The target was a DNA-binding response regulator from Thermodesulfobacteriota, or possibly one domain of it: MIRIIIVDDHPIFRMGMKELLNQERDFSVCGLAEDIAGARIALAKHKPDVALVDISLSKENGLDLVKEIASHHKNIAVLVLSLHDESVWAERAIRAGAKGYVMKKQASASVITAVRNIMDGKIHLSPEIASILHDKLESGNN

The starting binder was a nanobody, numbered sequentially along its chain: QVQLQESGGGLVQAGGSLRLSCAASGSVSENDYMGWYRQAPGKQREFVAISHGDDKFYAGSVKGRFTISRDNAKNTVYLQMNSLEPEDTAVYYCNVQNGDDRYWGQGTQVTVSA

Computed backbone of the complex, before any changes:
Amino acid sequence: MIRIIIVDDHPIFRMGMKELLNQERDFSVCGLAEDIAGARIALAKHKPDVALVDISLSKENGLDLVKEIASHHKNIAVLVLSLHDESVWAERAIRAGAKGYVMKKQASASVITAVRNIMDGKIHLSPEIASILHDKLESGNN
Amino acid sequence: QVQLQESGGGLVQAGGSLRLSCAASGSVSENDYMGWYRQAPGKQREFVAISHGDDKFYAGSVKGRFTISRDNAKNTVYLQMNSLEPEDTAVYYCNVQNGDDRYWGQGTQVTVSA
Repeated sequence: MIRIIIVDDHPIFRMGMKELLNQERDFSVCGLAEDIAGARIALAKHKPDVALVDISLSKENGLDLVKEIASHHKNIAVLVLSLHDESVWAERAIRAGAKGYVMKKQASASVITAVRNIMDGKIHLSPEIASILHDKLESGNN
Repeated sequence: QVQLQESGGGLVQAGGSLRLSCAASGSVSENDYMGWYRQAPGKQREFVAISHGDDKFYAGSVKGRFTISRDNAKNTVYLQMNSLEPEDTAVYYCNVQNGDDRYWGQGTQVTVSA
């Protein structure tokens, strides 16, 4: 059972993503949060395998949450969901410790595959962005 | 309590269209989620689409072909289904979620022939 929390401040997206992910027999959305404070509570309470994190939280920098999870919850894989263009933001997300990036407009089609990829130890990115970042990551650290 | 009645199902050929309606009786708020699910024979009920206010979310398998819409004055949610495929054959259920409570209709059959 792959246990998932969702951190996003848009109610329809949280609920829709929960409904979609819970259709998989081996997935369970065990917690929802709309901000970093709620995310910390959900992380401590549920100890999930995966955190889906919207980096465009309305009053907060969601990359700070990604960094926190990567540093303090090393058994939790972070998948970033974002309205922002992957070509601009994916590198920042990966350097912050995320294991993948999915644009929110494409999430209903790709999120299940993304979760499976990151649980298999892969980095989930579009092929174009993955190729570009492969060339850069040889020297990239925090 | 909320009672739900689906209508508009039927038999269509692949490539065809249907429009489903779901009328809700009882108190349904703009803050309640209204949506559509479906169940094919021998399969679990699966999510199709959900609405909340003016916001909408679709399963990947139907995005671009199906459109959910809502008339709050009539307490009615609709599902416009275009470019139907045999894999869309199922009983379609309307759903209302009010906080922790979920309400379901009895379903309407949609059958898509090759």

All structures and binding effects described here were predicted by computer, and none was measured in a laboratory.

The first mutant, Phe57→Tyr with Arg102→Lys, greatly underperformed the starting design in silico. In the binder's CDR2, Phe57 had rested against the target's Phe13, Gly16, Met17 and Ser108, while Arg102 in CDR3 had formed a salt bridge with target Glu19. Both changes were conservative, yet no reliable binding pose remained. An added hydroxyl may have suited that largely nonpolar patch poorly, or lysine may have paired less well with the glutamate.

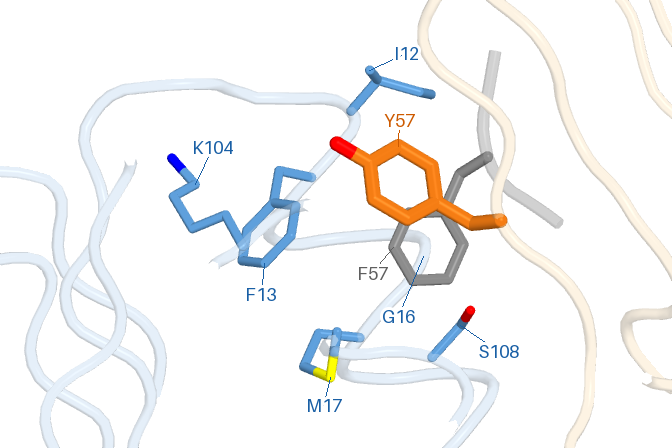
Phe57→Tyr near target Phe13, Gly16, Met17 and Ser108, with the old side chain gray, the new one orange and target residues blue. Each close-up shows one of several predicted models, with close polar atoms joined by dashes; the text follows the consensus of the predictions, so the two can differ.

His52→Gly with Gln97→Leu was inferior by the score, so the starting design remained the current lead. His52 in CDR2 had grazed target Pro11 and Ile12, and glycine kept only the touch on Ile12. Position 97 in CDR3 brushed target Met15 before and after. Such faint contacts explained little, although glycine may have loosened the loop.

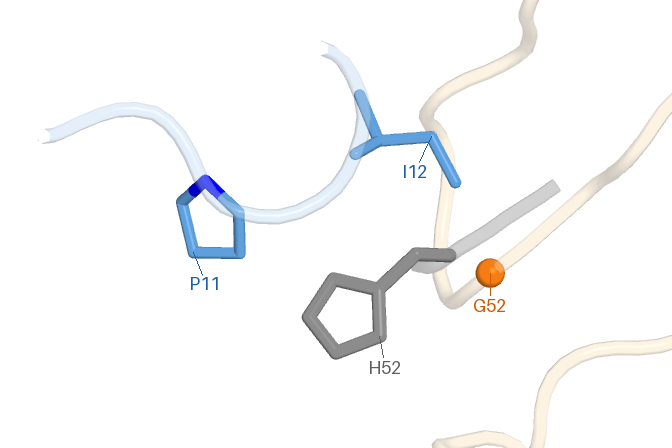
His52→Gly beside target Pro11 and Ile12.

Asp55→Ser and Phe57→Met together were expected to give a much weaker binder. Asp55 in CDR2 had lain against target Ile12, and the mutant could not be placed with confidence. Methionine is hydrophobic, but its flexible chain may have been a poor substitute for a flat ring.

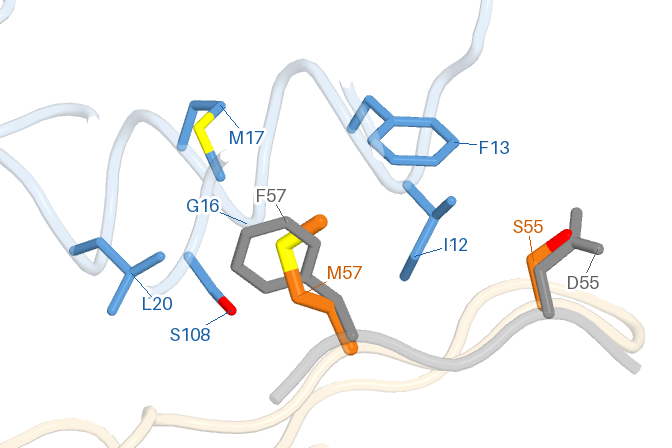
Phe57→Met and Asp55→Ser near target Ile12, Phe13, Gly16 and Met17.

A mutant carrying Tyr33→Val, Asp55→Ile and Phe57→Ser was far inferior by the score. Tyr33 in CDR1 had hydrogen-bonded to the backbone of target Pro11 and covered Ile12 and Met15. With two aromatic rings removed, much of the packing surface was gone, which plausibly explained the lack of a dependable pose.

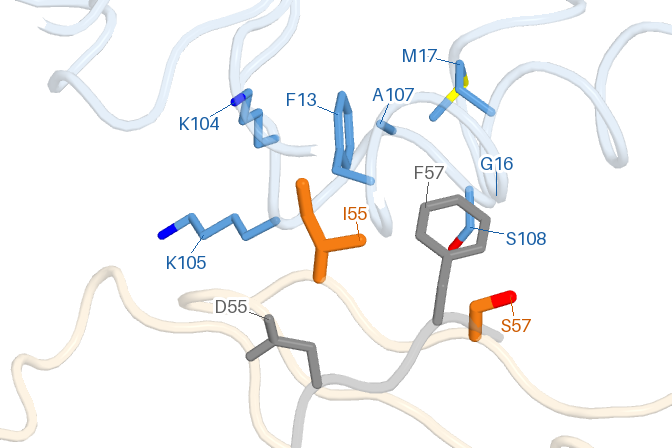
Phe57→Ser and Asp55→Ile near target Phe13, Gly16, Met17 and Ser108.

The combination of Phe57→Val, Tyr58→Asp and Arg102→Thr also underperformed badly in silico. Tyr58 in CDR2 had used its backbone to hydrogen-bond with target Ser108, a bond that needs no particular side chain. Losing the ring at 57 and the charge at 102 seemed likelier reasons that the pose became uncertain.

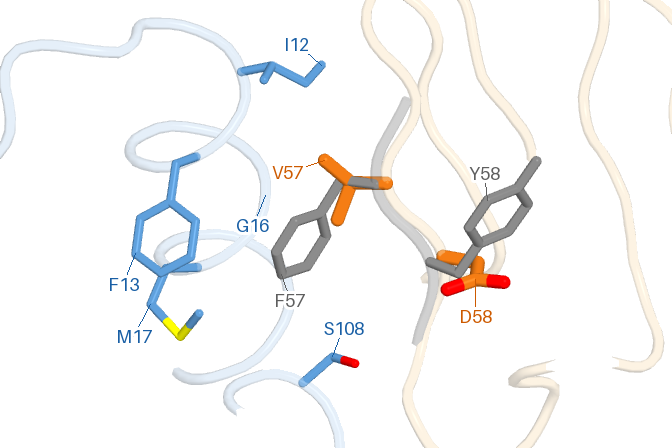
Phe57→Val and Tyr58→Asp, overlaid on the earlier pose, near target Phe13, Gly16, Met17 and Ser108.

With Ile50→Asn and Phe57→Thr, the nanobody was expected to bind far more weakly. Ile50 in CDR2 had lightly touched target Ile12, Met15 and Gly16. Both changes offered small polar groups to a greasy helical face, and no convincing complex emerged.

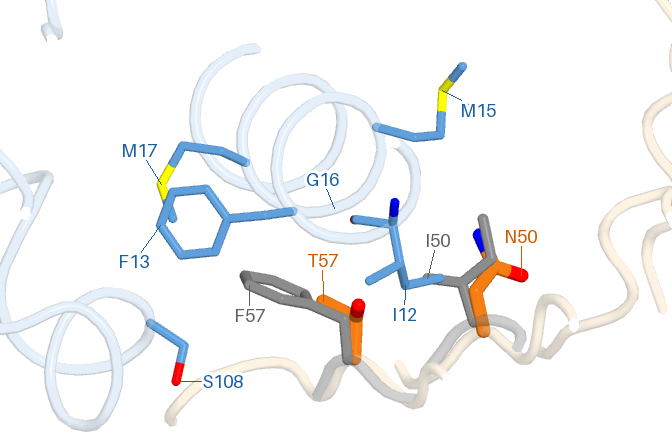
Phe57→Thr and Ile50→Asn, overlaid on the earlier pose, near target Ile12, Phe13, Met15 and Gly16.

The mutant combining Tyr33→Phe, Ser51→Thr and Ala59→Asn outperformed the starting design in silico and became the current lead. Phe33 gave up the hydrogen bond but packed against target Pro11, Ile12 and Met15. In CDR2, Thr51 only skimmed target Ile12, as serine had, while Asn59 extended a light touch on Ser108 to Leu20 and Gln23. Binder Ile50 also settled onto target Met15, and His52 onto Pro11. Closer nonpolar packing may have outweighed the lost bond, though no single change could be credited.

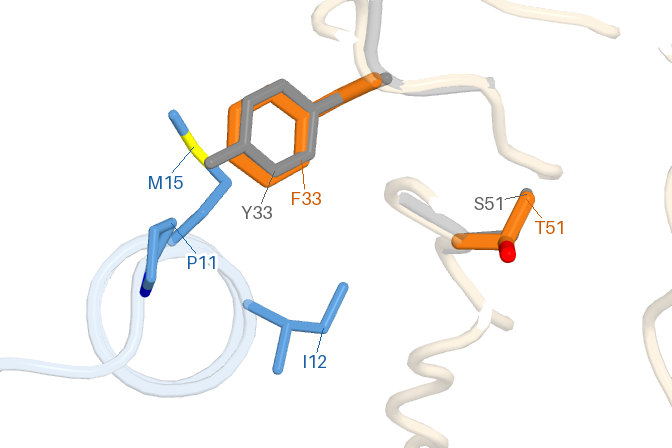
Tyr33→Phe and Ser51→Thr near target Pro11, Ile12 and Met15.

Adding Thr51→Asn, Asp55→Pro and Asn59→Lys made the design far inferior by the score. The old residues had made modest contacts, 51 and 55 with target Ile12 and 59 around Leu20, yet the pose was no longer trustworthy. Proline restricts the backbone and may have distorted CDR2.

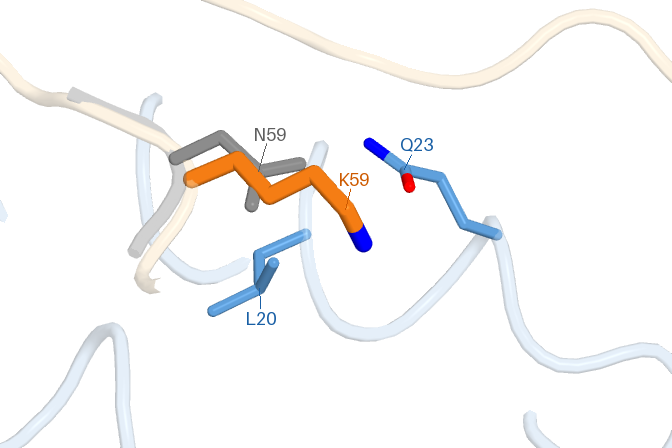
Asn59→Lys near target Leu20 and Gln23.

Ile50→Phe, Lys56→Phe and Tyr58→Pro jointly underperformed the current lead by a wide margin in silico. Phe50 left target Ile12 and lay on Met15 and Glu19, while Phe56, replacing a lysine that had grazed Ile12, spread over Ile12, Phe13, Gly16 and Met17. Pro58, which has no backbone NH, met target Leu20 but lost the bond to Ser108. Binder Phe47 gained packing, whereas Tyr37, His52 and Asp55 lost some. The new hydrophobic contacts apparently came at the cost of the original fit.

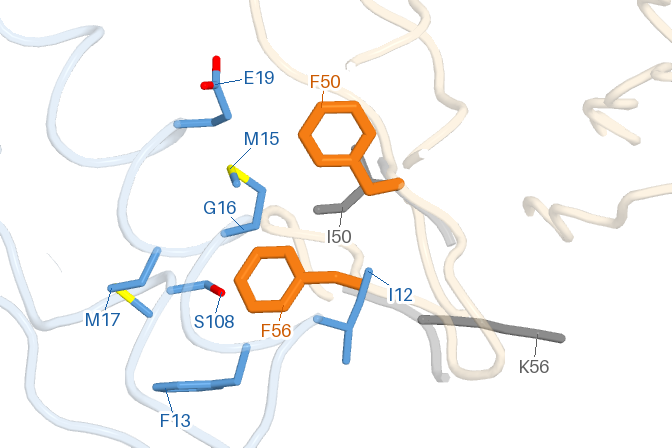
Lys56→Phe and Ile50→Phe near target Ile12, Phe13, Met15 and Glu19.

Tyr58→Ala with Gln97→Phe was expected to be a stronger binder, and both changes were carried forward. Ala58 kept the backbone bond to target Ser108, so the tyrosine ring was dispensable for it. Phe97 lay against target Met15 and Glu19, where glutamine had scarcely reached Met15. Binder Gly60 gained a backbone-to-backbone hydrogen bond with target Ser108, Phe47 packed on Leu20 and Ile50 on Gly16, although binder Tyr37 and His52 lost some packing. The new ring and closer seating probably both helped.

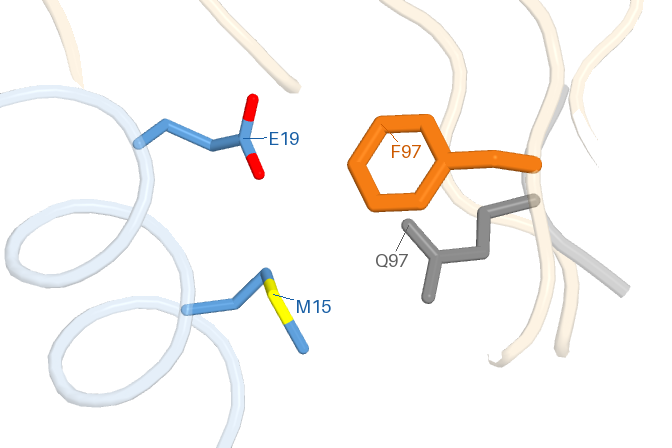
Gln97→Phe beside target Met15 and Glu19.

The mutant with Thr51→Val, Phe57→Tyr and Arg102→Val was greatly inferior by the score. Thr51 had been marginal, but Phe57 now covered target Ile12 as well as its original patch, and valine could not replace the salt bridge to Glu19. As before, altering 57 and 102 together left no credible pose.

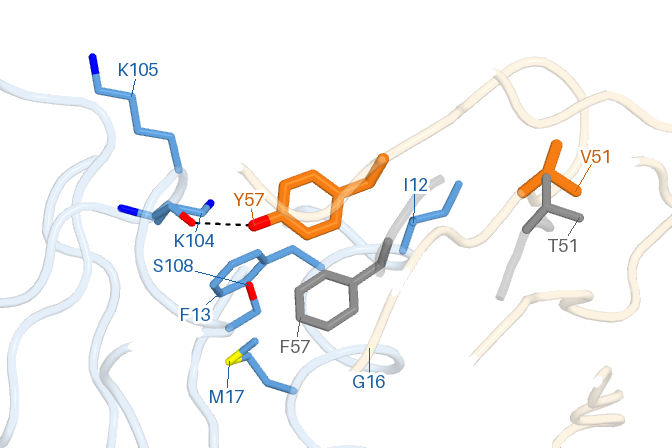
Phe57→Tyr and Thr51→Val near target Ile12, Phe13, Gly16 and Met17.

His52→Gly paired with Asn59→Ala underperformed severely in silico. Gly52 lost the light contact with target Pro11, and Ala59 those with Leu20 and Gln23. Binder Ile50, though unchanged, lost its packing on target Ile12, Met15 and Gly16, which suggested that peripheral residues helped hold CDR2 in place.

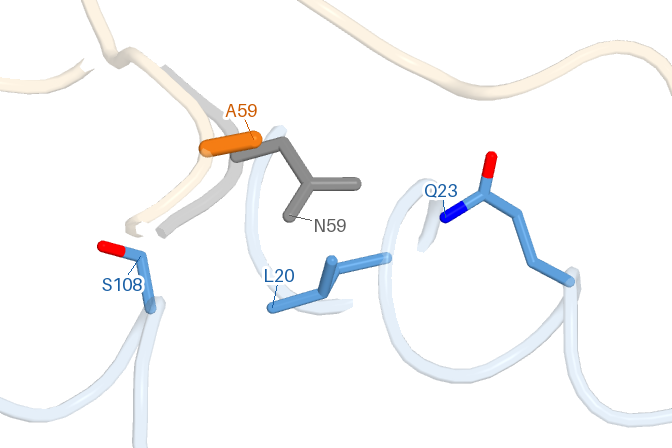
Asn59→Ala near target Leu20, Gln23 and Ser108.

A much weaker binder was expected from Ile50→Asn with Phe57→Tyr. The two original side chains had shared the target surface around Ile12 and Gly16, and making both more polar left the docking uncertain. Burying polar groups without hydrogen-bond partners is generally costly.

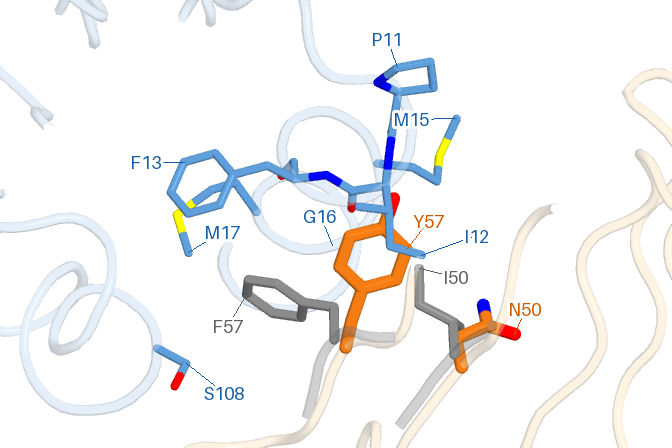
Phe57→Tyr and Ile50→Asn, overlaid on the earlier pose, near target Ile12, Phe13, Met15 and Gly16.

Ile50→Ser, Asp55→Ala and Phe57→Leu gave a mutant far inferior by the score. All three original residues had packed against target Ile12, and all three replacements were smaller. Leucine remained nonpolar, but the combined loss of bulk may explain why no reliable pose was found.

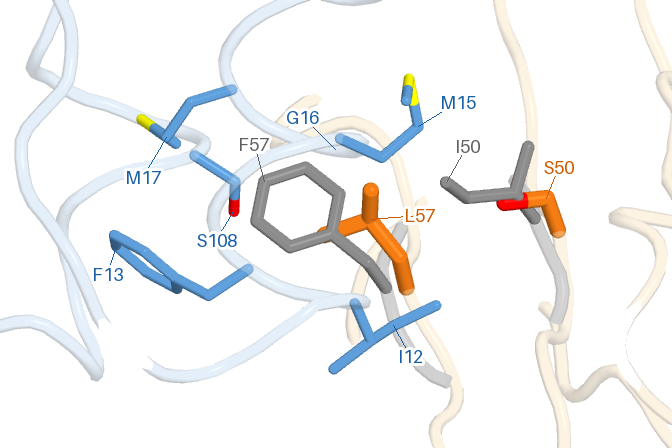
Phe57→Leu and Ile50→Ser, overlaid on the earlier pose, near target Ile12, Phe13, Met15 and Gly16.

His52→Arg with Gly99→Asp outperformed the current lead in silico and took its place. Arg52 grazed target Pro11 and Ile12 as histidine had, and position 99 in CDR3 made no stable contact in either form. Binder Phe57 even lost its packing on Ile12. The contacts did not account for the gain.

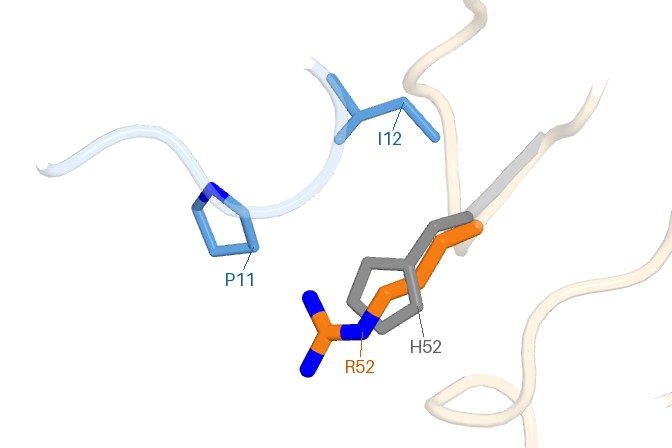
His52→Arg beside target Pro11 and Ile12.

The changes Phe33→Met, Lys56→His and Phe97→Asn were expected to weaken binding greatly. Met33 kept target Met15 but lost Ile12, His56 merely brushed Ile12 as lysine had, and Asn97 let go of Met15 and Glu19. Three binder contacts gained alongside Phe97 also vanished: Phe47 with Leu20, Ile50 with Gly16 and Gly60 with Ser108. The rings around target Met15 thus seemed to support the wider interface.

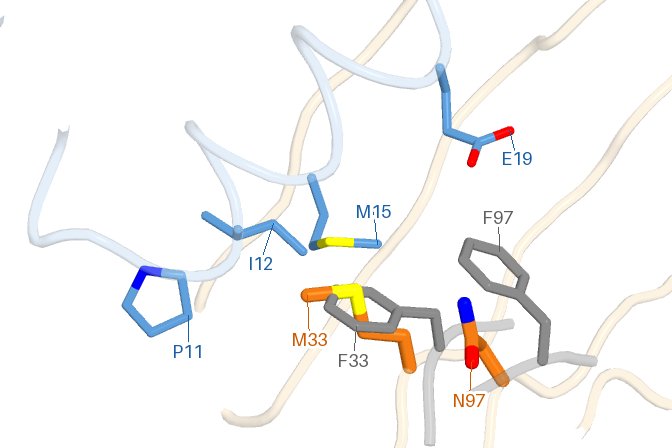
Phe33→Met and Phe97→Asn near target Ile12, Met15 and Glu19.

Lys56→Leu, Phe57→Leu and Arg102→Ile underperformed heavily in silico. Lys56 had contributed little contact, but the other changes removed the ring over target Gly16 and the charge facing Glu19. Aliphatic side chains apparently did not compensate, and the pose was unresolved.

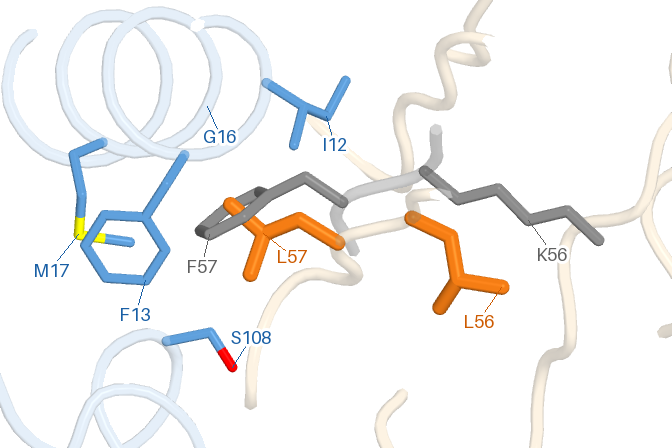
Phe57→Leu and Lys56→Leu near target Ile12, Phe13, Gly16 and Met17.

The mutant bearing Asp55→Gly, Phe57→Val and Ala58→Ser was inferior by the score. Gly55 only skimmed target Ile12, while Ser58 preserved the backbone bond to Ser108. Val57 packed on target Ile12 and Gly16 but fell short of Phe13, Met17 and Ser108. A pose could therefore survive without the ring, although with less coverage.

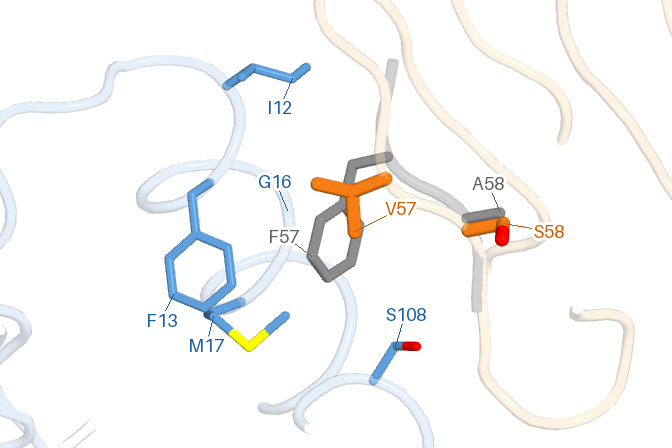
Phe57→Val and Ala58→Ser near target Ile12, Gly16 and Ser108.

The best design overall carried Tyr33→Phe, Ser51→Thr, His52→Arg, Tyr58→Ala, Ala59→Asn, Gln97→Phe and Gly99→Asp. It had a confidently predicted interface and was expected to be a much stronger binder than the starting design.

Its sequence was: QVQLQESGGGLVQAGGSLRLSCAASGSVSENDFMGWYRQAPGKQREFVAITRGDDKFANGSVKGRFTISRDNAKNTVYLQMNSLEPEDTAVYYCNVFNDDDRYWGQGTQVTVSA

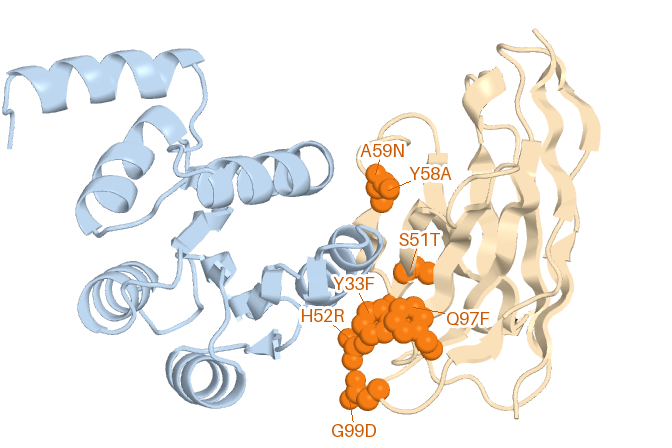
The whole final complex, with the target pale blue, the binder pale orange and side chains differing from the start as orange spheres.

For this target, the predictions favored nonpolar coverage of the helix bearing Ile12, Phe13, Met15, Gly16, Met17 and Leu20. The binder supplied it with Phe57 over Gly16, which has no side chain and leaves room for a ring, with Phe33, Ile50 and Phe97 around Met15, and with framework Phe47 on Leu20. Polar contacts completed the site. Target Glu19 paired with binder Arg102 and Tyr37, target Ser108 bonded to the binder's backbone at 58 and 60, and binder Gln44, the Phe47 backbone and Lys63 bonded to target Arg25, Gln23 and the Lys105 backbone, respectively. A small side chain sufficed at binder position 58, while Asp55 and Asn59 added packing on target Ile12 and Leu20.

The predictions disfavored mutants that replaced Phe57, put polar or bulkier residues at 50, removed Arg102, placed glycine at 52 or introduced proline into CDR2. These preferences were inferred from combined changes, and that for Arg102 was especially tentative, since it was never altered without Phe57.